The target is a glyoxalase from Pseudomonadota.

Target sequence: MTPNGDWTFDHVNFHVASDAPILKFFADVLGWKPGPRPAFPFSGTWLYQHDDALIHLVDAEGDQPELVFSHICFRTQQEAADVLAKVRASGMPYQVRRHPERAVAQIFVQMPGAIVLELEARLSGPLEEARDY

Starting nanobody (VHH), numbered sequentially along the chain: QVQLVESGGGLVQPGGSLRLSCAASGFSFSYFNMYWVRQAPGKGPEWLSHMSASGSSAKYTDSVKGRFTISRDNAKNTLYLQMNSLKPDDTAVYYCVAQHEYVPELLYWGQGTQVTVSS

The two are predicted to dock like this:
């Protein structure tokens, strides 16, 4: 159990043009295999070590490089409204999504340049800015 | 604050031309795929054209192919739509849409600009 207010690493997200060679690499070298994935409106595969989905793959649409870094996600037990207030104060661009299956909000923050962070926080009440998928 | 501001709409006769612009600010424009989307009264949105983040790839729906040209200038943070041979059926509100090329959850819409093709 993470102390209240702490952040833990959750996953790395990649886009893939073809997942067959990549799936075999993760399975053979790391022992990480496909497992359950929430019902997002885009197709993809989550790769697990035990109960942890450490790699999220999203199937690319159109002509894309074979494998491209998308974003990194950190998770907290803090309430989403409190995290969002801090993100707003930072001035960084962001979007908030309601997780389709869990009581959490996904806050996507665009850092300078190419980097995007996903901040996953507890959602125990209404949050007007959060969009459904 | 993220903004997409369309301009260049207006009233034009059939067969005429218009050039729409979309000025972007408040985000890293060059990392976003760009779209033009139109919505006519009583109809659903029609996704007309796609421009890759780099500007190297452009795609069009059949209804506008050959008549419309999408382009972007990443140095000016601006997207364009050149519309030629306009028809009354092109009458709609035209929106600029930005979506991060590798994080689909980062998606922004402009306010729209009206295009009216009428005698």
């Amino acid at each position: 159990m993470t102390p209240n207010g702490d952040w833990t690493f959750d996953h790395v997200n990649f886009h893939v043009a073809s997942d067959a060679p990549i799936l075999k690499f993760f399975a053979d070298v790391l022992g990480w295999k496909p497992g359950p994935r929430p019902a997002f409106p885009f197709s993809g595969t989550w790769l697990y070590q035990h109960d942890d989905a450490l790699i999220h793959l999203v199937d690319a649409e159109g002509d894309q490089p074979e494998l491209v870094f998308s974003h990194i996600c950190f998770r907290t037990q803090q309430e989403a409204a409190d995290v969002l207030a801090k993100v707003r104060a930072s001035g960084m661009p962001y979007q908030v999504r309601r997780h389709p299956e869990r009581a959490v909000a996904q806050i996507f923050v665009q850092m300078p340049g190419a980097i995007v962070l996903e901040l996953e926080a507890r959602l125990s009440g209404p949050l007007e800015e959060a969009r459904d998928y | 604050q993220v903004q997409l501001v369309e301009s260049g709409g207006g009233l034009v006769q059939p067969g005429g031309s218009l050039r729409l612009s979309c000025a972007a600010s408040g985000f890293s424009f060059s990392y976003f795929n760009m779209y033009w989307v139109r919505q006519a009264p009583g109809k659903g949105p029609e996704w007309l054209s796609h421009m890759s983040a780099s500007g190297s790839s452009a795609k069009y729906t059949d209804s506008v192919k050959g008549r419309f040209t999408i382009s972007r200038d990443n140095a000016k943070n601006t997207l364009y739509l050149q519309m030629n041979s306009l028809k009354p059926d092109d009458t709609a509100v035209y929106y600029c849409v930005a979506q991060h090329e590798y994080v689909p959850e980062l998606l922004y819409w402009g306010q729209g600009t009206q295009v009216t093709v009428s005698s």

No binder described here has been made or tested, and all structures and effects on binding are computed predictions.

## Variant 1: Y108->F

The replacement Y108->F, in the binder's CDR3, is predicted to boost binding greatly. The tyrosine packs against target Q95, whereas the phenylalanine, which lacks only the hydroxyl, just grazes target P93, Y94 and Q95. Elsewhere, binder F27 gains contact with target P93, the backbone of binder S28 hydrogen bonds to target Q110, and binder E105 loses a hydrogen bond to target Y133.

The ring's own contacts do not explain the gain. Removing the hydroxyl may let the binder settle with CDR1 closer to the target. This variant becomes the running best.

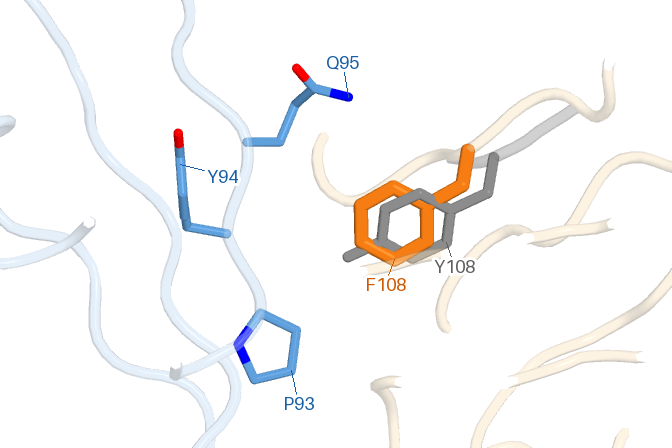
Y108->F beside target P93, Y94 and Q95, with the old side chain in gray, the new one in orange and target residues in blue. These views use one predicted model apiece and draw its polar contacts as dashes; the discussion ignores those that don't recur across predictions.

## Variant 2: L107->D

With L107->D in CDR3, the binder is expected to bind the target more readily. The leucine contributes only a backbone hydrogen bond to target Q95. The aspartate keeps that bond and adds salt bridges to target R97 and R131, while binder L106 gains contact with target Q110. A carboxylate suits two nearby positive charges better than a hydrocarbon does, which probably accounts for the improvement. D107 joins F108 in the running best.

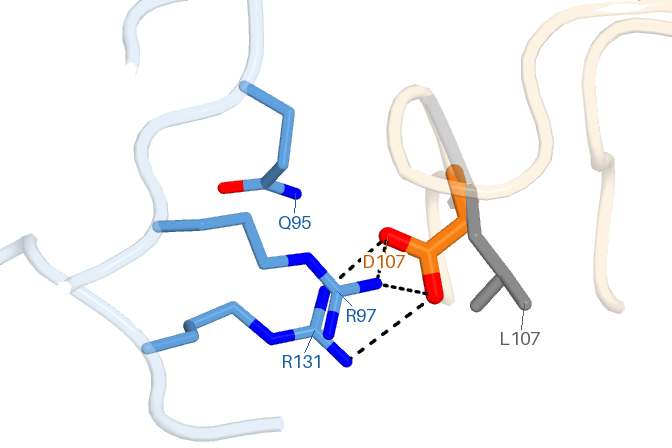
L107->D with target Q95, R97 and R131.

## Variant 3: E105->I

For E105->I in CDR3, predicted binding deteriorates relative to the running best. Both residues hydrogen bond through their backbone to target R97 and pack against target F108 and Y133, and the isoleucine also lies against R97. Binder P104 gains contact with target H15, but binder L106 loses target F108 and binder F108 loses target Y94.

The branched side chain may disturb how its neighbors sit. Losing a negative charge near R97 could also matter, although the glutamate forms no modelled salt bridge. E105 is retained.

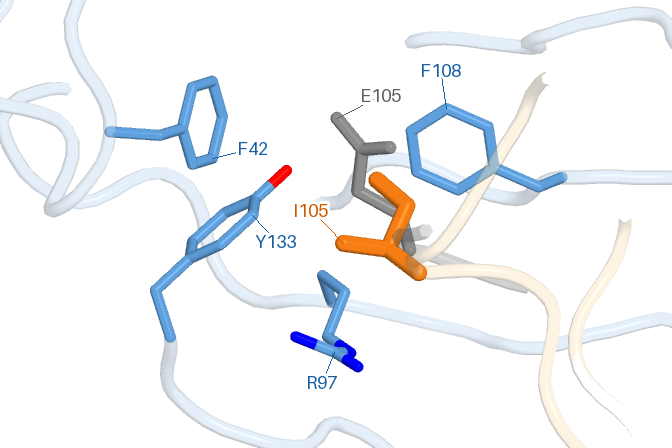
E105->I with target F42, R97, F108 and Y133.

## Variant 4: L106->G

Here L106->G in CDR3 is examined, and predicted binding is sharply diminished. The leucine rests against target Y94, Q95, F108, Q110 and V116, all in strands. With glycine, no reliable model of the complex is obtained, so there are no new contacts to compare. The leucine probably anchors the loop on this partly hydrophobic surface, and glycine both removes that anchor and loosens the backbone. L106 stays.

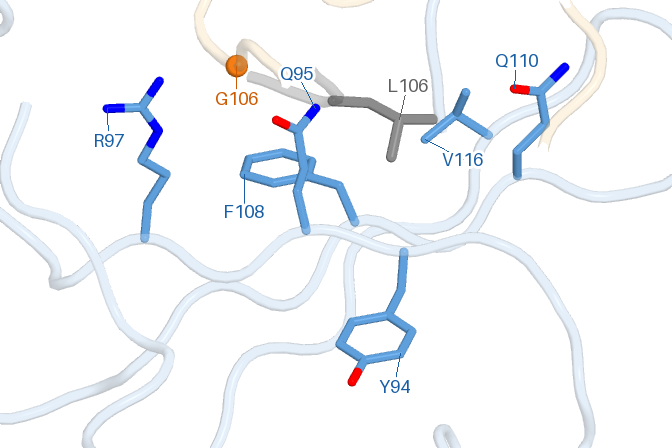
L106->G with target Y94, Q95, R97, F108, Q110 and V116.

## Variant 5: G26->Y

In the predictions, G26->Y in CDR1 appears to be neutral. The glycine is only marginally in contact with target P93, and the much larger tyrosine comes no closer to a real interaction. The position seems to lie at the rim of the interface, where a ring is tolerated but finds nothing to engage. The replacement is not carried forward.

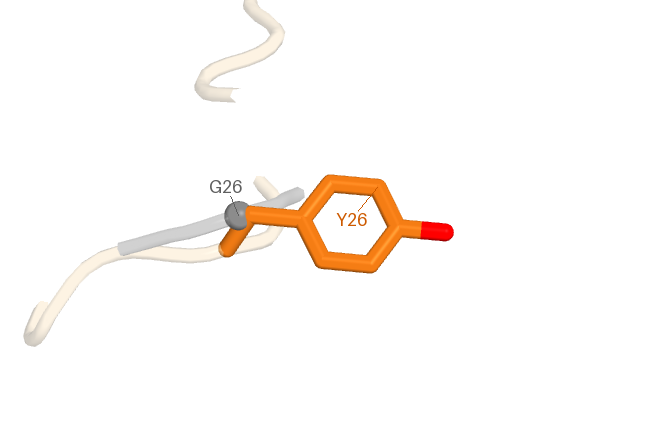
G26->Y, with no target residue close enough to be drawn.

## Variant 6: Y102->G

With Y102->G in CDR3, the binder is predicted to bind about as before. The tyrosine packs against target Q64, V68 and S70, and its backbone hydrogen bonds to target H15 and S70. The glycine keeps only the bond to S70. That so much contact can go at little cost suggests that the ring contributes little, and that the position may serve mainly through its backbone. The running best keeps Y102.

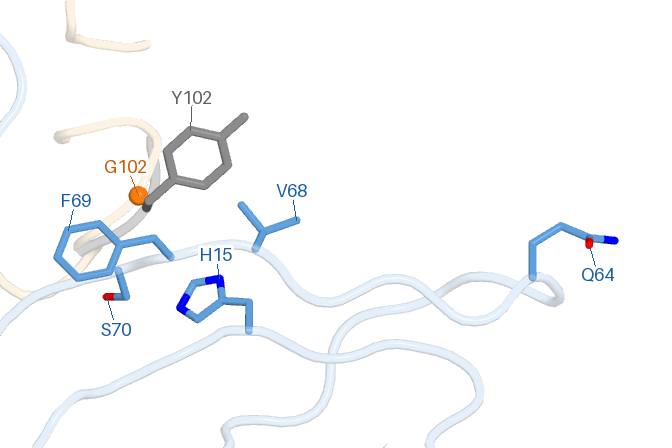
Y102->G with target H15, Q64, V68, F69 and S70.

## Variant 7: F108->Y

For F108->Y, which restores the starting residue with D107 now present, computed binding deteriorates. Both rings pack against target Y94, and the tyrosine adds a hydrogen bond to its backbone. Binder P104 gains contact with target H15, while binder L106 loses target Q110.

The extra hydrogen bond may not repay the cost of taking the hydroxyl out of water, or of shifting the loop. As in variant 1, the predictions prefer phenylalanine, which is retained.

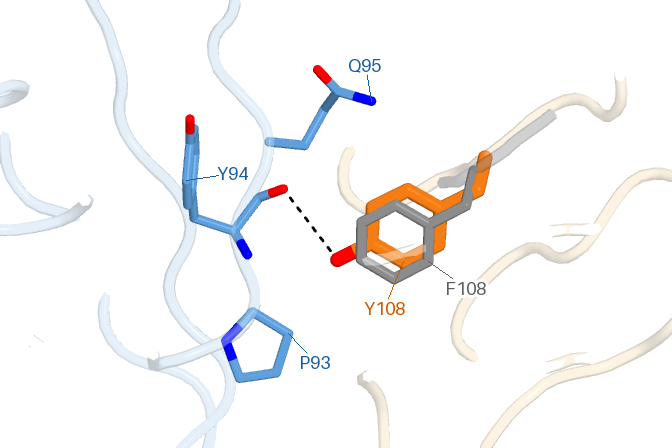
F108->Y with target P93, Y94 and Q95.

## Variant 8: E101->A, Y102->L and L106->Q

Three CDR3 replacements, E101->A, Y102->L and L106->Q, are examined together, and predicted binding is greatly diminished. In the running best, E101 only brushes target Q64, Y102 contacts target H15, Q64, V68 and S70, and L106 sits on the strand surface around target Y94 and V116. The variant cannot be placed on the target with confidence.

A polar amide at 106 is a plausible cause, since that position is sensitive to glycine and 102 is not, but this variant does not separate the three effects. None is kept.

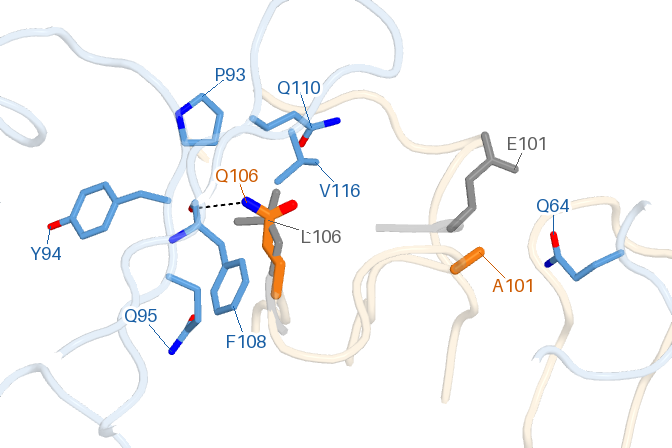
L106->Q and E101->A with target Q64, P93, Y94, Q95, F108, Q110 and V116.

## Variant 9: D107->S

In the model, D107->S appears to compromise binding. The backbone hydrogen bond to target Q95 survives, but the salt bridges to target R97 and R131 give way to a hydrogen bond with R97 alone. A neutral hydroxyl seems a poor substitute for a carboxylate beside these arginines. Together with variant 2, this points to charge, beyond simple polarity, as the useful property. D107 stays.

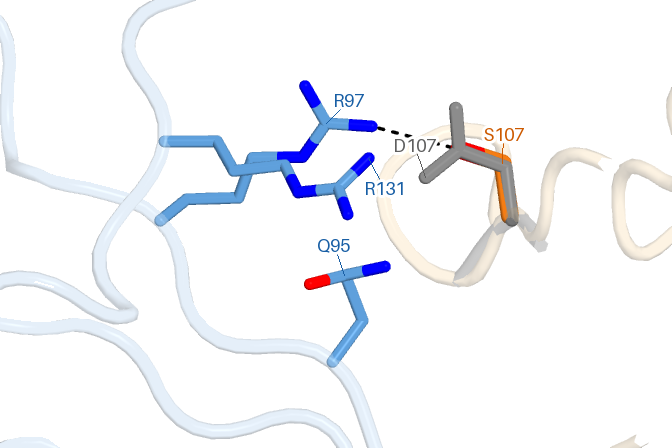
D107->S with target Q95, R97 and R131.

## Variant 10: E105->P, D107->E and F108->Y

With E105->P, D107->E and F108->Y combined, the binder is expected to bind far less readily. The proline keeps the backbone hydrogen bond to target R97 and the packing on target F108 and Y133, and also touches R97. The longer acid at 107 retains the bond to target Q95 and the salt bridge to target R131, and adds a backbone hydrogen bond to R131, but loses the salt bridge to R97. The tyrosine only skims target P93, Y94 and Q95. Binder P104 gains target H15, and binder L106 loses target Q110.

F108->Y is unfavorable by itself in variant 7. The larger loss here suggests a further cost from the rigid proline, the longer acid or both. The running best is unchanged.

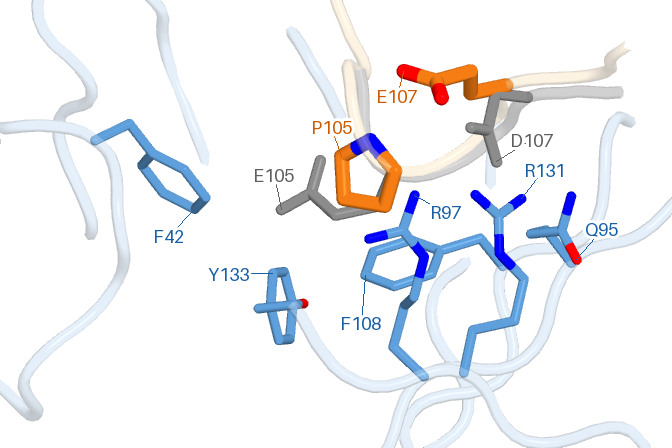
E105->P and D107->E with target F42, Q95, R97, F108, R131 and Y133.

## Variant 11: Y102->E, L106->F and D107->T

For Y102->E, L106->F and D107->T together, predicted binding deteriorates severely, and no dependable bound arrangement emerges. The variant places a charge where the tyrosine meets target V68, puts a bulky ring in the leucine's place by target Y94 and V116, and removes the carboxylate that pairs with target R97 and R131. Any of these could contribute, so the result does not establish whether phenylalanine alone would fit at 106. All three are discarded.

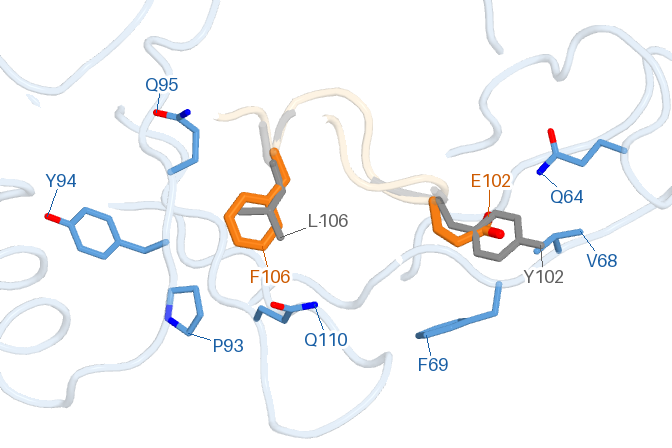
L106->F and Y102->E with target Q64, V68, F69, P93, Y94, Q95 and Q110.

## Variant 12: F108->W

Here F108->W is examined, and predicted binding is essentially unaffected. The tryptophan keeps the packing on target Y94, extends it to target P93 and hydrogen bonds to the Y94 backbone. Binder D107 also gains a backbone hydrogen bond to target R131. These additions bring no clear benefit, but they show room for a larger ring, so size alone is unlikely to explain the cost of tyrosine. F108 remains in the running best.

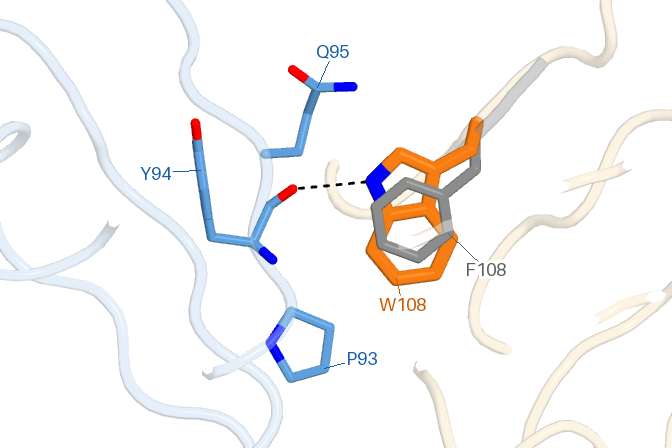
F108->W with target P93, Y94 and Q95.

## Variant 13: Y102->H, V103->N and P104->W

In the predictions, the adjacent CDR3 replacements Y102->H, V103->N and P104->W appear to boost binding. The histidine keeps the backbone hydrogen bonds to target H15 and S70 and the packing on target V68, but no longer packs on Q64 or S70. At 103, the valine lies against target H71, F108 and V116. The asparagine packs on S70 and V116 and hydrogen bonds to H71 and to both the side chain and backbone of S70. At 104, the proline hardly reaches target H15 and R97, whereas the tryptophan spreads over target H15, F42, V58 and E61.

The amide plausibly satisfies polar groups that valine cannot, and the indole covers a surface left largely unused. Neither is tried alone, so the gain belongs to the set. All three enter the running best.

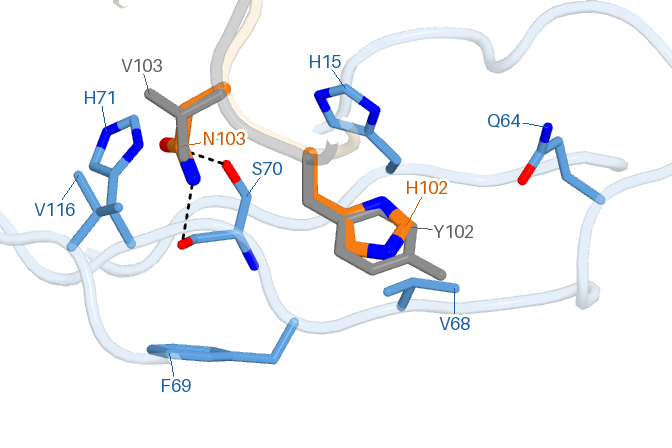
Y102->H and V103->N with target H15, Q64, V68, F69, S70, H71 and V116.

## Variant 14: L106->Q

With L106->Q alone, the binder is predicted to bind much less readily. In the running best, the leucine packs against target Y94, Q95 and Q110, while the glutamine variant yields no trustworthy complex. Glutamine is of similar size, so the position seems to need nonpolar character as well as bulk. This replacement may therefore have been enough to cause the loss in variant 8. L106 is retained.

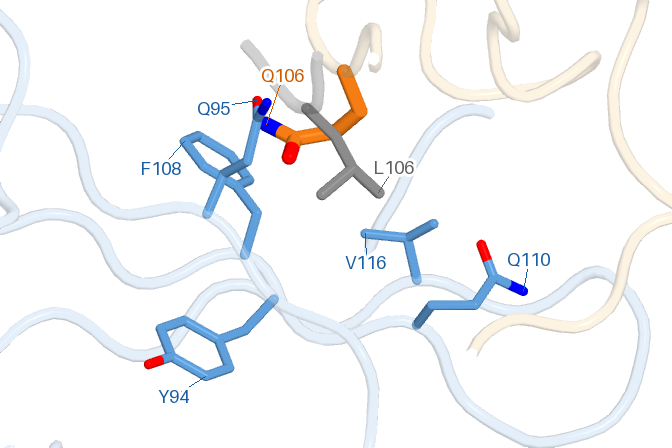
L106->Q with target Y94, Q95, F108, Q110 and V116.

## Variant 15: F108->L

For F108->L, computed binding deteriorates relative to the running best. Both side chains make only glancing contact with target P93 and Y94, so the contacts do not explain the difference. Since tryptophan is tolerated and leucine is costly, a flat aromatic ring may help support the end of CDR3. F108 stays.

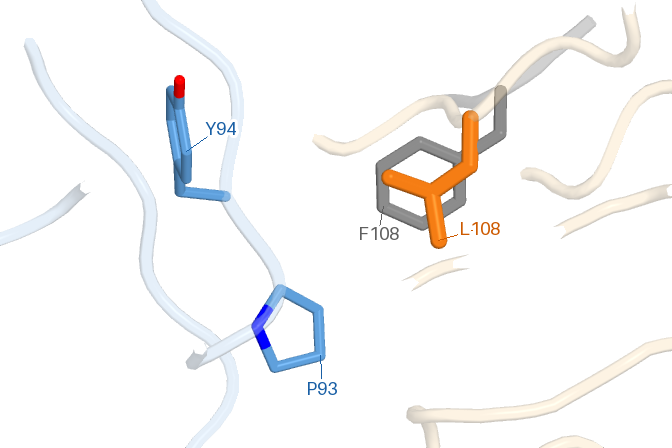
F108->L with target P93 and Y94.

## Variant 16: N103->F

Here N103->F is examined, and predicted binding is strongly diminished. The asparagine hydrogen bonds to target S70 and H71 and fits against S70 and V116. With phenylalanine, the position of the binder on the target becomes uncertain. The ring cannot form those hydrogen bonds, but neither can the earlier valine, which supports a complex, so crowding is probably part of the cause. N103 is kept.

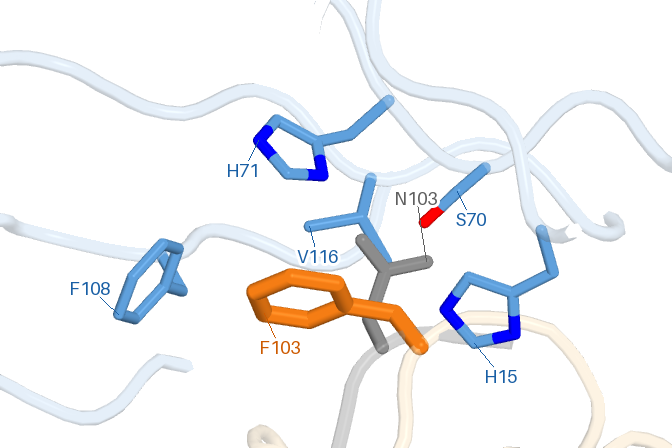
N103->F with target H15, S70, H71, F108 and V116.

## Variant 17: F32->H

In the model, F32->H in CDR1 appears to compromise binding. The phenylalanine packs against target Q110, and the histidine exchanges that packing for a hydrogen bond to the same residue. A bond that competes with water may be worth less than the cover of a nonpolar ring. F32 is retained.

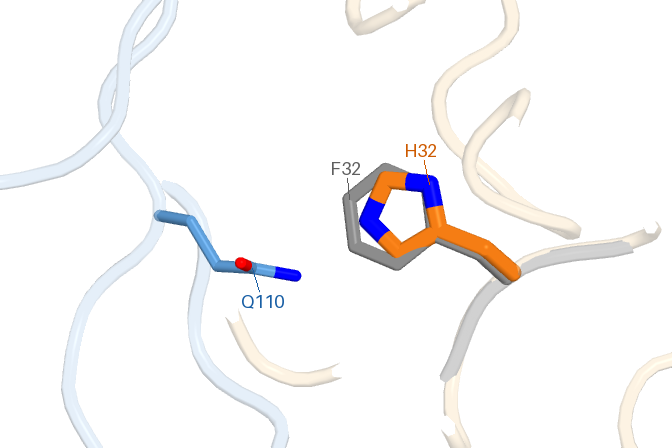
F32->H with target Q110.

## Final design and preferences of the target

The overall best is variant 13, which differs from the start by Y102->H, V103->N, P104->W, L107->D and Y108->F. It is predicted to bind far better than the starting nanobody, and its interface is modelled with confidence.

Final sequence: QVQLVESGGGLVQPGGSLRLSCAASGFSFSYFNMYWVRQAPGKGPEWLSHMSASGSSAKYTDSVKGRFTISRDNAKNTLYLQMNSLKPDDTAVYYCVAQHEHNWELDFWGQGTQVTVSS

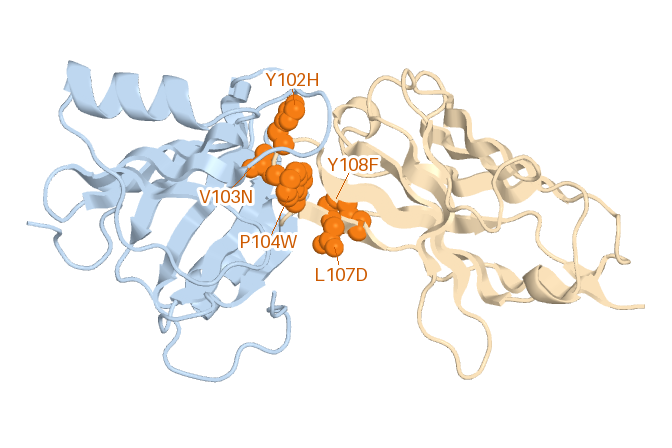
The whole final complex, with the target in pale blue, the binder in pale orange and the side chains that differ from the start as orange spheres.

The predictions favor an interface carried by CDR3. Binder position 106 calls for a nonpolar side chain, leucine, against target Y94, Q95 and Q110, and position 107 for an aspartate that reaches both target R97 and R131. Glutamate is preferred to isoleucine at 105, and phenylalanine or tryptophan suits 108. A compact asparagine at 103, bonded to target S70 and H71, and a tryptophan at 104, over target H15, F42, V58 and E61, are favored as a set with histidine at 102, where the side chain seems to matter less. In CDR1, phenylalanine at 32 is favored against target Q110, while added bulk at 26 gains nothing.

The predictions argue most strongly against glycine or glutamine at 106 and phenylalanine at 103. They also disfavor losing the charge at 107, tyrosine or leucine at 108, and histidine at 32. At both 32 and 108, a new hydrogen bond to the target is not by itself enough to improve predicted binding.